Biochemist: The target is FlgB, a flagellar basal body rod protein from Actinomycetes, with this sequence: MFDDVSSSSLRVAVAGLSARQNAIANNIANIETPGYQARKVKFEEALSSAVAHGQSPSTVSPSVQNSLEPTRLNGSNVNLDEETLSHIDTTMRYQLAIRALDGKYSLIRDAIKGA

The starting design is a 91-residue minibinder: SEEGMRLFKKNLKLQQKELAVMNKGLEALAEGDIEAMKKVVGEWKDILKEFKELEEEAKDYPDIKAGTEANIAMVADYIKQLTEKVKRDSQ

The predicted pose of the binder on its target:
Amino acid sequence: MFDDVSSSSLRVAVAGLSARQNAIANNIANIETPGYQARKVKFEEALSSAVAHGQSPSTVSPSVQNSLEPTRLNGSNVNLDEETLSHIDTTMRYQLAIRALDGKYSLIRDAIKGA
Amino acid sequence: SEEGMRLFKKNLKLQQKELAVMNKGLEALAEGDIEAMKKVVGEWKDILKEFKELEEEAKDYPDIKAGTEANIAMVADYIKQLTEKVKRDSQ
Repeated sequence: MFDDVSSSSLRVAVAGLSARQNAIANNIANIETPGYQARKVKFEEALSSAVAHGQSPSTVSPSVQNSLEPTRLNGSNVNLDEETLSHIDTTMRYQLAIRALDGKYSLIRDAIKGA
Repeated sequence: SEEGMRLFKKNLKLQQKELAVMNKGLEALAEGDIEAMKKVVGEWKDILKEFKELEEEAKDYPDIKAGTEANIAMVADYIKQLTEKVKRDSQ
């Protein structure tokens, strides 16, 4: 298996986007749960910074933070419109990252076979 | 609508299961673990069945149906690719 910066970055992105999707699903599932605090997953700035400074992408872990959105009447601070938009964006980015990783794995297979 | 929201949440929960299986698949590929790959193919086939059932349930909700169809296509492709990898690495 070839481990280069672009492959490592894609694996980190897939992990971060997966964690974000899980958080979104949990937030929406708990929109009616009294007092529920929505969780936000962030990783892109840390990943971009690590790559820009020559650091290994593998040192980056997604961070999970409580949302600071105002609470609804039921005490939950889930914003359905925001979560829905984030879900669409996250799903699209996840699919692109997976397809990019799949392309890289296919290239690695062909290189190994041709050796 | 209340039924539309129920189906939307159901799709999100099923996608969570798919993400967990995908993580197992990526780990199995990185380690070259053929038996783990076979297990992941089986798990994805179970997920695909659940998505197809959801697609039929959501037939009167075009936005949800379209999202479910996209998930079906994605998982079917992953099954195909990993199955081919298992065949090649088992020789």

How does it sit on the target?

Structural biologist: All the structures and binding effects here are computed, not measured. The binder lays its first and third helices against a helical face of FlgB. On its first helix, M5 touches target L80, F8 and K9 meet target I28, and L12 nestles among target A25, I28 and H87. Binder Q15 and Q16 hydrogen-bond to target Q21 and N26, respectively. Binder L19, M22, L26 and L29 then follow a ridge formed by target Y94, I98, L101 and Y105.

On the binder's third helix, M74 rests against target Q95 and Y78 against target I98. D77 forms a salt bridge with target R99, Q81 hydrogen-bonds to target D102, and K85 and R88 lie near target R109.

Biochemist: What does Y78->V do in the binder's third helix?

Structural biologist: It underperforms in silico. The tyrosine lies against target I98, whereas the valine variant cannot be placed reliably on the target. Valine is hydrophobic but short, and its branched side chain suits helices less well, so it may fail to reach across. The starting design remains the current lead.

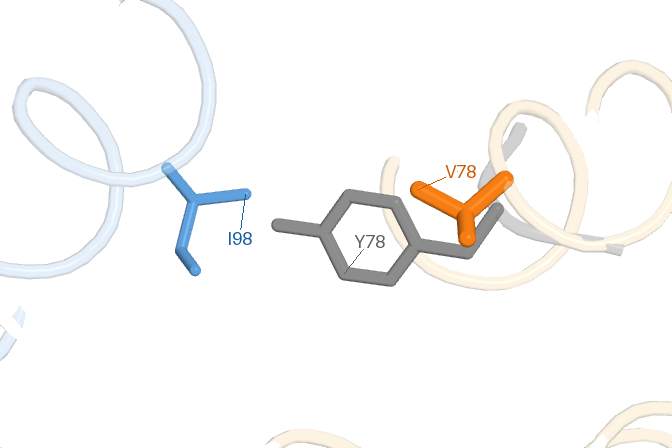
Binder Y78->V is overlaid on the earlier pose beside target I98, with the old side chain gray, the new one orange and the target's residues blue. Only one of the repeated predictions is pictured each time, with dashes for its possible hydrogen bonds; some don't hold up in repeat predictions, and the text doesn't count them.

Biochemist: And Q15->M, in the first helix?

Structural biologist: That variant is a poorer predicted binder and is set aside. The glutamine both touches and hydrogen-bonds to target Q21; with methionine, the binding arrangement is uncertain. Methionine offers similar length without the amide, which suggests that filling the space is not enough.

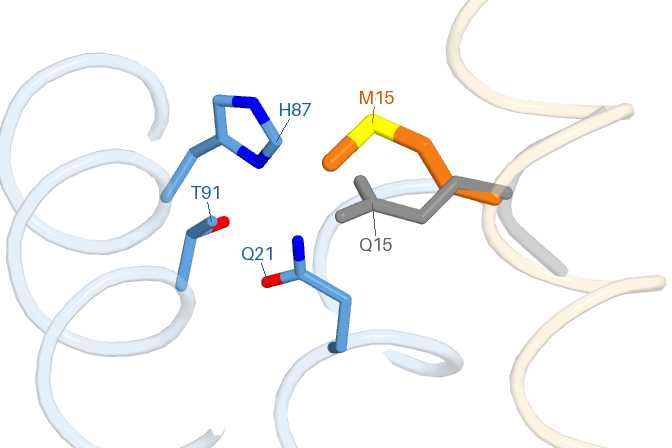
Binder Q15->M is overlaid on the earlier pose near target Q21, H87 and T91.

Biochemist: How does Q81->E fare, in the third helix?

Structural biologist: The calculation favors it, and it becomes the current lead. The contacts don't explain why. The hydrogen bond to target D102 disappears, the glutamate finds no consistent partner, and binder K85 stops resting against target R109.

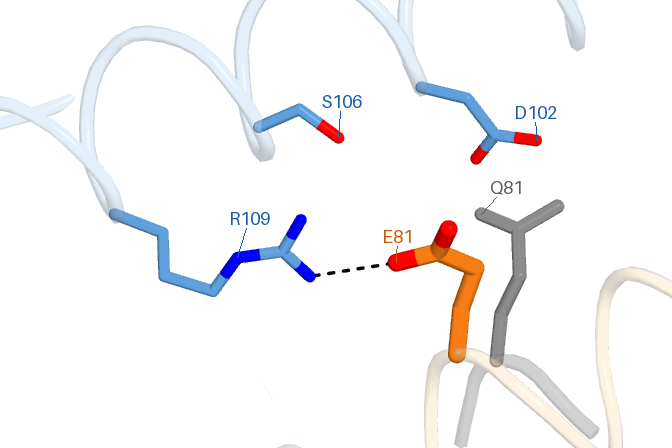
Binder Q81->E is shown with target D102, S106 and R109.

Biochemist: What about E18->L, in the first helix?

Structural biologist: It brings a large predicted loss, so E18 stays. The glutamate only grazes target Y94, and the leucine variant has no well-defined position on FlgB. So faint a contact hardly accounts for the result, though a site at the rim of the interface may prefer a side chain that is comfortable in water.

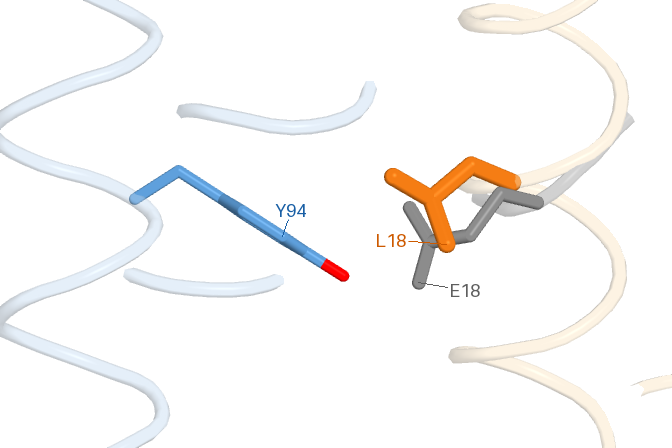
Binder E18->L is overlaid on the earlier pose beside target Y94.

Biochemist: What happens with Q15->N?

Structural biologist: The modelled interface deteriorates sharply, and the current lead stands. Where glutamine hydrogen-bonds to target Q21, asparagine yields no dependable complex. It keeps the amide but is one carbon shorter, so reach probably matters along with polar chemistry.

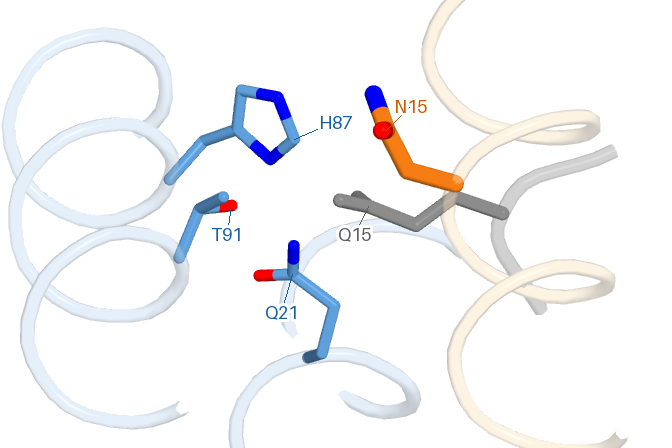
Binder Q15->N is shown with target Q21, H87 and T91.

Biochemist: And E81->W?

Structural biologist: The calculation strongly disfavors it, so E81 is retained. The glutamate has no lasting target contact to lose, yet with tryptophan the binder's placement becomes doubtful. Since both glutamine and glutamate are accommodated, a bulky aromatic ring may simply fit badly in this polar neighborhood.

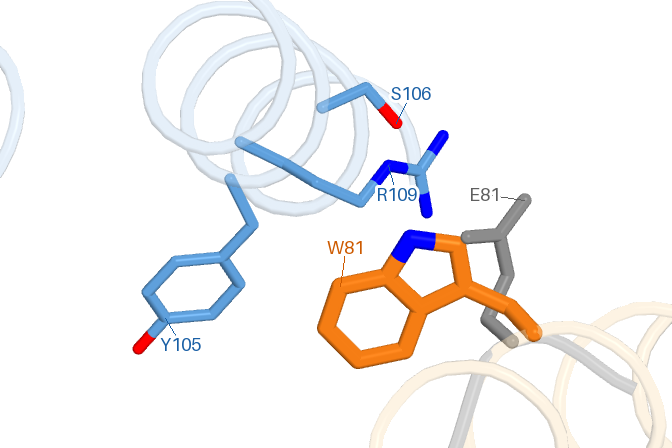
Binder E81->W is overlaid on the earlier pose near target Y105, S106 and R109.

Biochemist: How does Y78->N compare with the current lead?

Structural biologist: It is a far poorer predicted binder and is dropped. Tyrosine covers target I98, while the asparagine variant settles into no clear arrangement. A small polar amide is an unlikely partner for isoleucine. Together with the valine result, this suggests that the site needs both size and nonpolar surface.

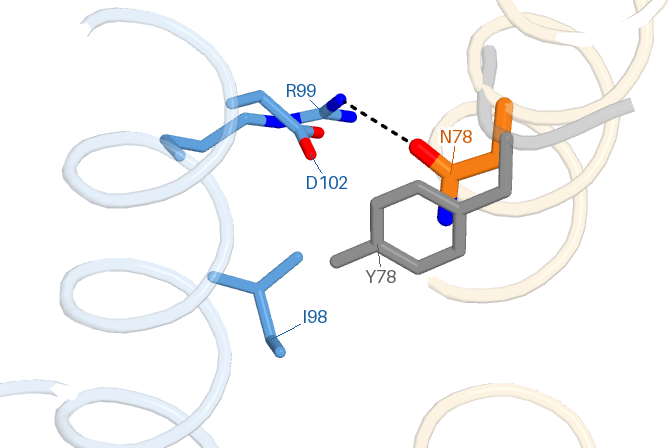
Binder Y78->N is shown with target I98, R99 and D102.

Biochemist: What does G67->E do, earlier in the third helix?

Structural biologist: The modelled interface improves. Glycine makes no regular contact with the target, but glutamate reaches target H87, lying against it and forming a hydrogen bond. The third helix now engages a residue that binder F8 and L12 already meet from the first. Replacing flexible glycine may also steady the helix. The current lead now carries Q81->E + G67->E.

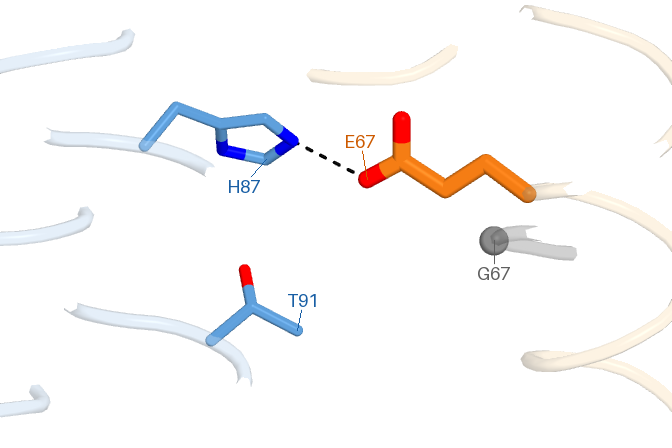
Binder G67->E is shown with target H87 and T91.

Biochemist: And L12->K, in the first helix?

Structural biologist: It underperforms by a wide margin in silico, and L12 stays. Leucine fills the space among target A25, I28 and H87, whereas the lysine variant has no trustworthy fit. Burying a charge in that largely nonpolar patch would probably cost it its surrounding water with little in return.

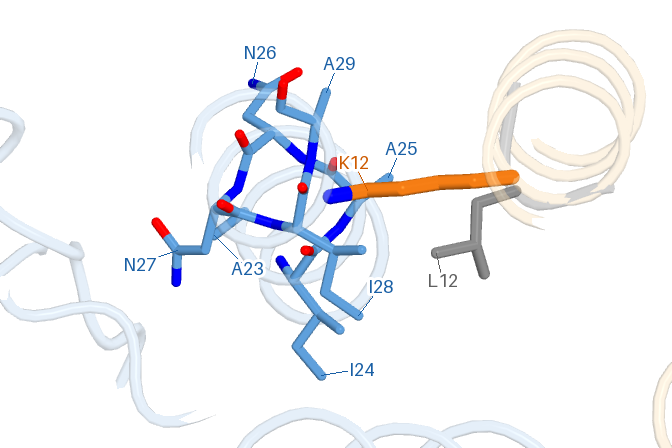
Binder L12->K is overlaid on the earlier pose beside the target stretch from A23 to A29.

Biochemist: What comes of Q16->L, a turn further along?

Structural biologist: A large predicted loss, so it is not carried forward. Glutamine leans on target A25 and hydrogen-bonds to target N26. With leucine, the prediction cannot settle where the binder belongs. Leucine could supply nonpolar contact but not the hydrogen bond, which points to the amide as the important feature.

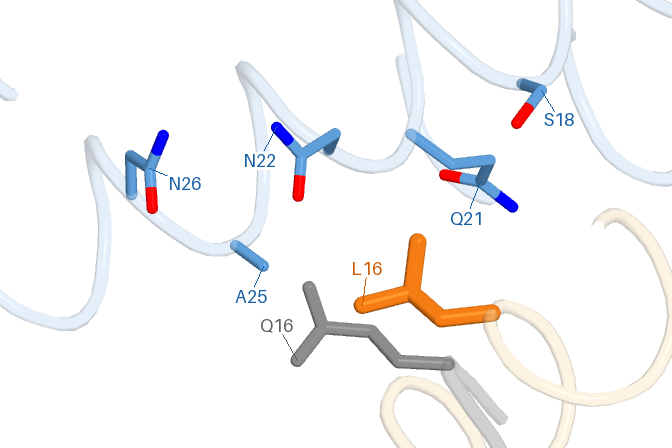
Binder Q16->L is shown with target S18, Q21, N22, A25 and N26.

Biochemist: How about L29->N, near the end of that helix?

Structural biologist: Predicted binding is essentially unchanged, and the current lead keeps its leucine. In this design L29 has no persistent target contact, and asparagine only brushes target Y105. Elsewhere, binder Y78 loses its contact with target I98, without an evident net cost.

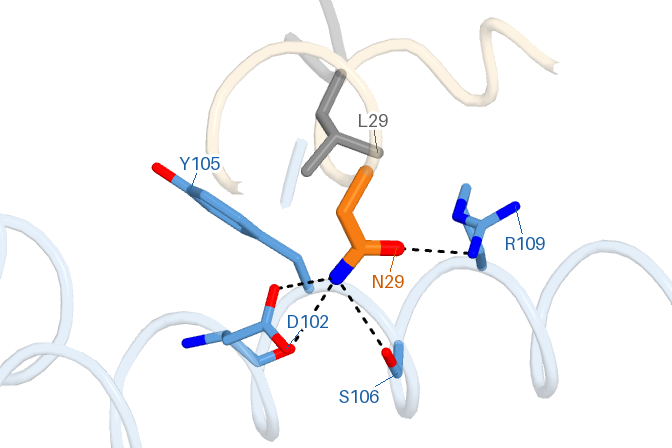
Binder L29->N is shown with target D102, Y105, S106 and R109.

Biochemist: And Q15->A?

Structural biologist: It is heavily disfavored by the calculation, so Q15 remains. Alanine cannot make glutamine's hydrogen bond to target Q21, and no reliable complex emerges. Alanine suits helices well, so the missing side chain is the likelier cause. Methionine, asparagine and alanine all fall short, consistent with a need for an amide at glutamine's length.

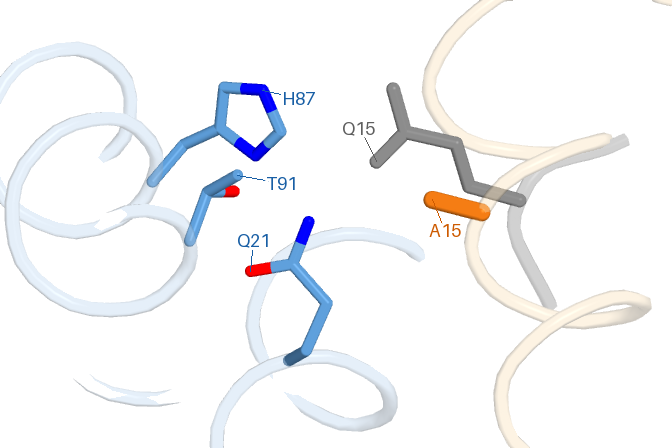
Binder Q15->A is shown with target Q21, H87 and T91.

Biochemist: What does K9->H do, early in the first helix?

Structural biologist: The modelled interface deteriorates greatly, and the substitution is discarded. Lysine lies across target I28 and A29, while the histidine variant's docking is unresolved. Lysine's long, flexible carbon chain can act as a hydrophobic surface with its charged tip left in water, something a shorter, rigid ring may not reproduce.

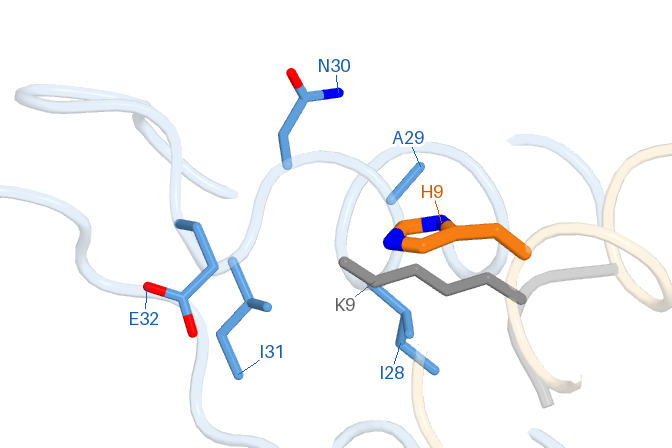
Binder K9->H is overlaid on the earlier pose beside the target stretch from I28 to E32.

Biochemist: What about L12->H?

Structural biologist: That is a much poorer predicted binder, leaving the current lead in place. Leucine's fit against target A25, I28 and H87 gives way to an uncertain arrangement. Histidine and lysine differ in shape but are both more polar than leucine, so this site appears to want a hydrophobic side chain.

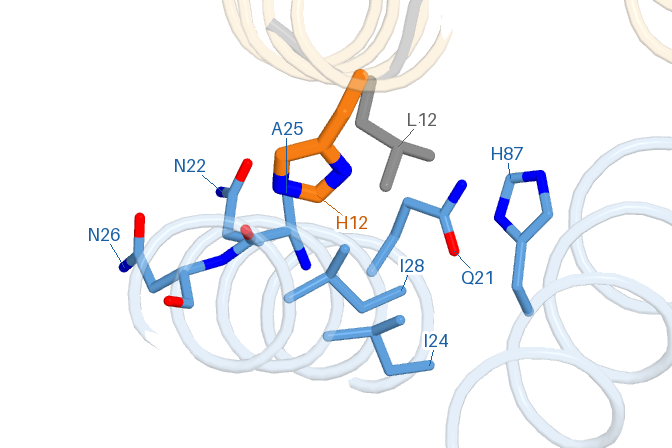
Binder L12->H is overlaid on the earlier pose among target residues including A25, I28 and H87.

Biochemist: And K85->D, late in the third helix?

Structural biologist: It outperforms the current lead in silico. In that lead, lysine sits against target R109, bringing two positive charges together. Aspartate forms a salt bridge with the arginine instead, plausibly turning repulsion into attraction. Binder Q16 also gains a hydrogen bond to target N22, which may contribute. The current lead becomes Q81->E + G67->E + K85->D.

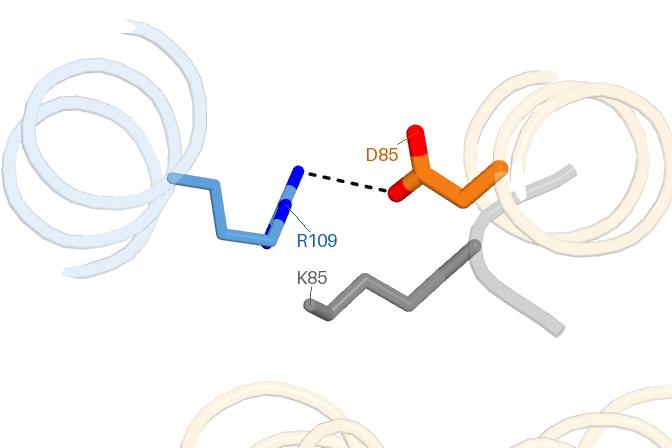
Binder K85->D is shown with target R109.

Biochemist: What does L29->N do on this background?

Structural biologist: Here it produces a large predicted loss and is not kept. Leucine just skims target R109. Asparagine hydrogen-bonds to the backbone of target K104, S106 and L107 and to the S106 side chain, and touches target Y105 and L107. The whole binder shifts: its M22 gains a backbone hydrogen bond to target Y105, its I34 meets target L107 and D110, and its E81 no longer sits by the like charge of target D102.

Those changes look helpful individually, so they don't explain the loss; perhaps the shifted arrangement fits less well overall. A substitution that is neutral in one design can be costly in a close relative.

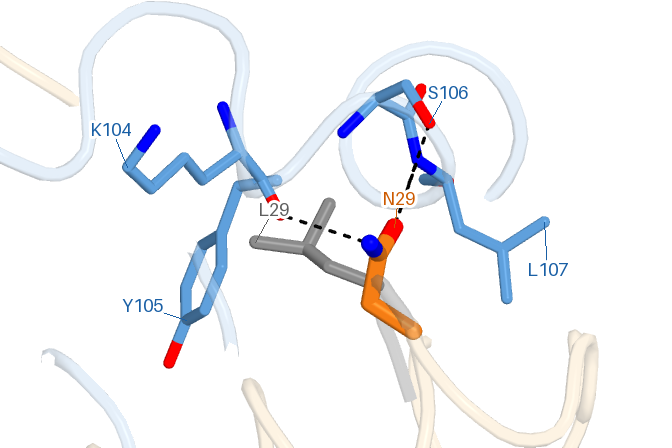
Binder L29->N is shown with target K104, Y105, S106 and L107, with the old binder overlaid on the new pose.

Biochemist: How does E18->Q fare?

Structural biologist: It is disfavored by the calculation, so E18 stays. Neither side chain holds a steady contact with the target, leaving no direct explanation. Both leucine and glutamine remove the negative charge, which may matter within the binder itself.

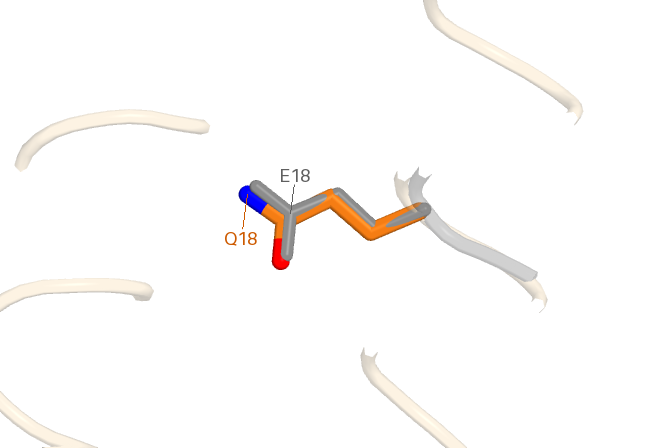
Binder E18->Q is shown with no target residue close enough to be drawn.

Biochemist: And G25->A, in the binder's first helix?

Structural biologist: It gives a predicted gain and joins the current lead. Neither glycine nor alanine makes a sustained target contact, so any explanation is indirect. Alanine favors helical structure and may steady the stretch that presents binder M22 and L26 to the target.

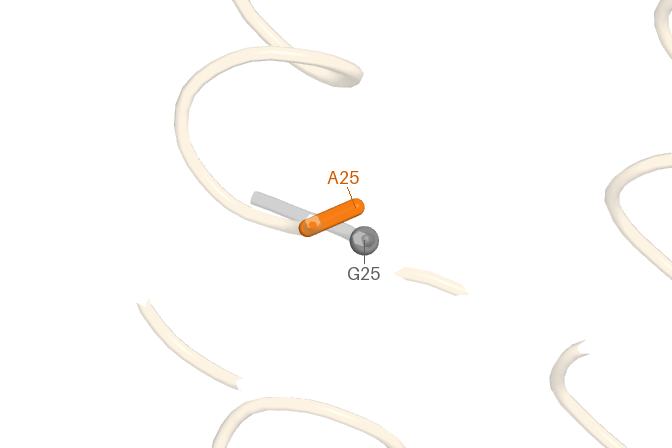
Binder G25->A is shown with no target residue near enough to appear.

Biochemist: Which design comes out best overall?

Structural biologist: The one carrying G25->A + G67->E + Q81->E + K85->D. It is a far better predicted binder than the starting design, and its interface is modelled with confidence.

Its sequence is: SEEGMRLFKKNLKLQQKELAVMNKALEALAEGDIEAMKKVVGEWKDILKEFKELEEEAKDYPDIKAETEANIAMVADYIKELTEDVKRDSQ

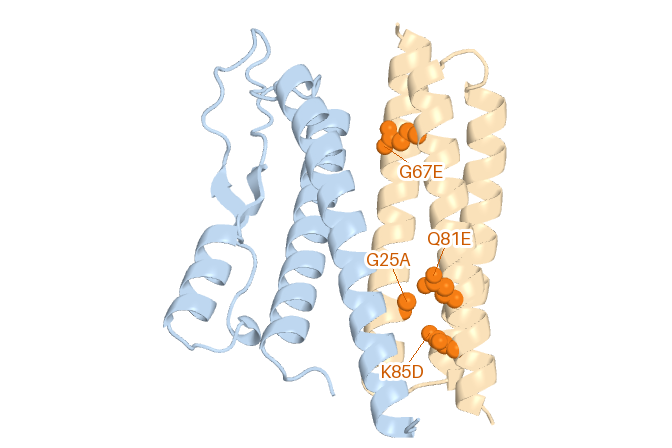
The whole final complex is shown with the target pale blue, the binder pale orange and the side chains that differ from the start as orange spheres.

Biochemist: So what does this target want from a binder?

Structural biologist: The predictions favor a long nonpolar strip with well-placed polar groups. On the binder, that means leucine at 12 for the patch around target I28, lysine's long chain at 9 beside it, and a large ring at 78 against target I98. Binder M5, F8, L19, M22, L26 and M74 complete the modelled packing, though no variant tests them.

Glutamine is preferred at binder positions 15 and 16. Q16 hydrogen-bonds to target N22 and N26, while Q15 pairs with target Q21 in earlier leads, although that bond is not evident in the final model. Acidic side chains are favored at 67, facing target H87, and at 85, facing target R109. The calculation also prefers binder E18, A25 and E81 for reasons the contacts don't reveal. Like charges remain between binder E81 and target D102, and between binder R88 and target R109.

The predictions argue against polar or charged residues at binder position 12, smaller ones at 78, histidine at 9, tryptophan at 81, replacing either glutamine, and removing the charge at 18. They also disfavor asparagine at 29 once D85 is present, despite the extra hydrogen bonds it makes.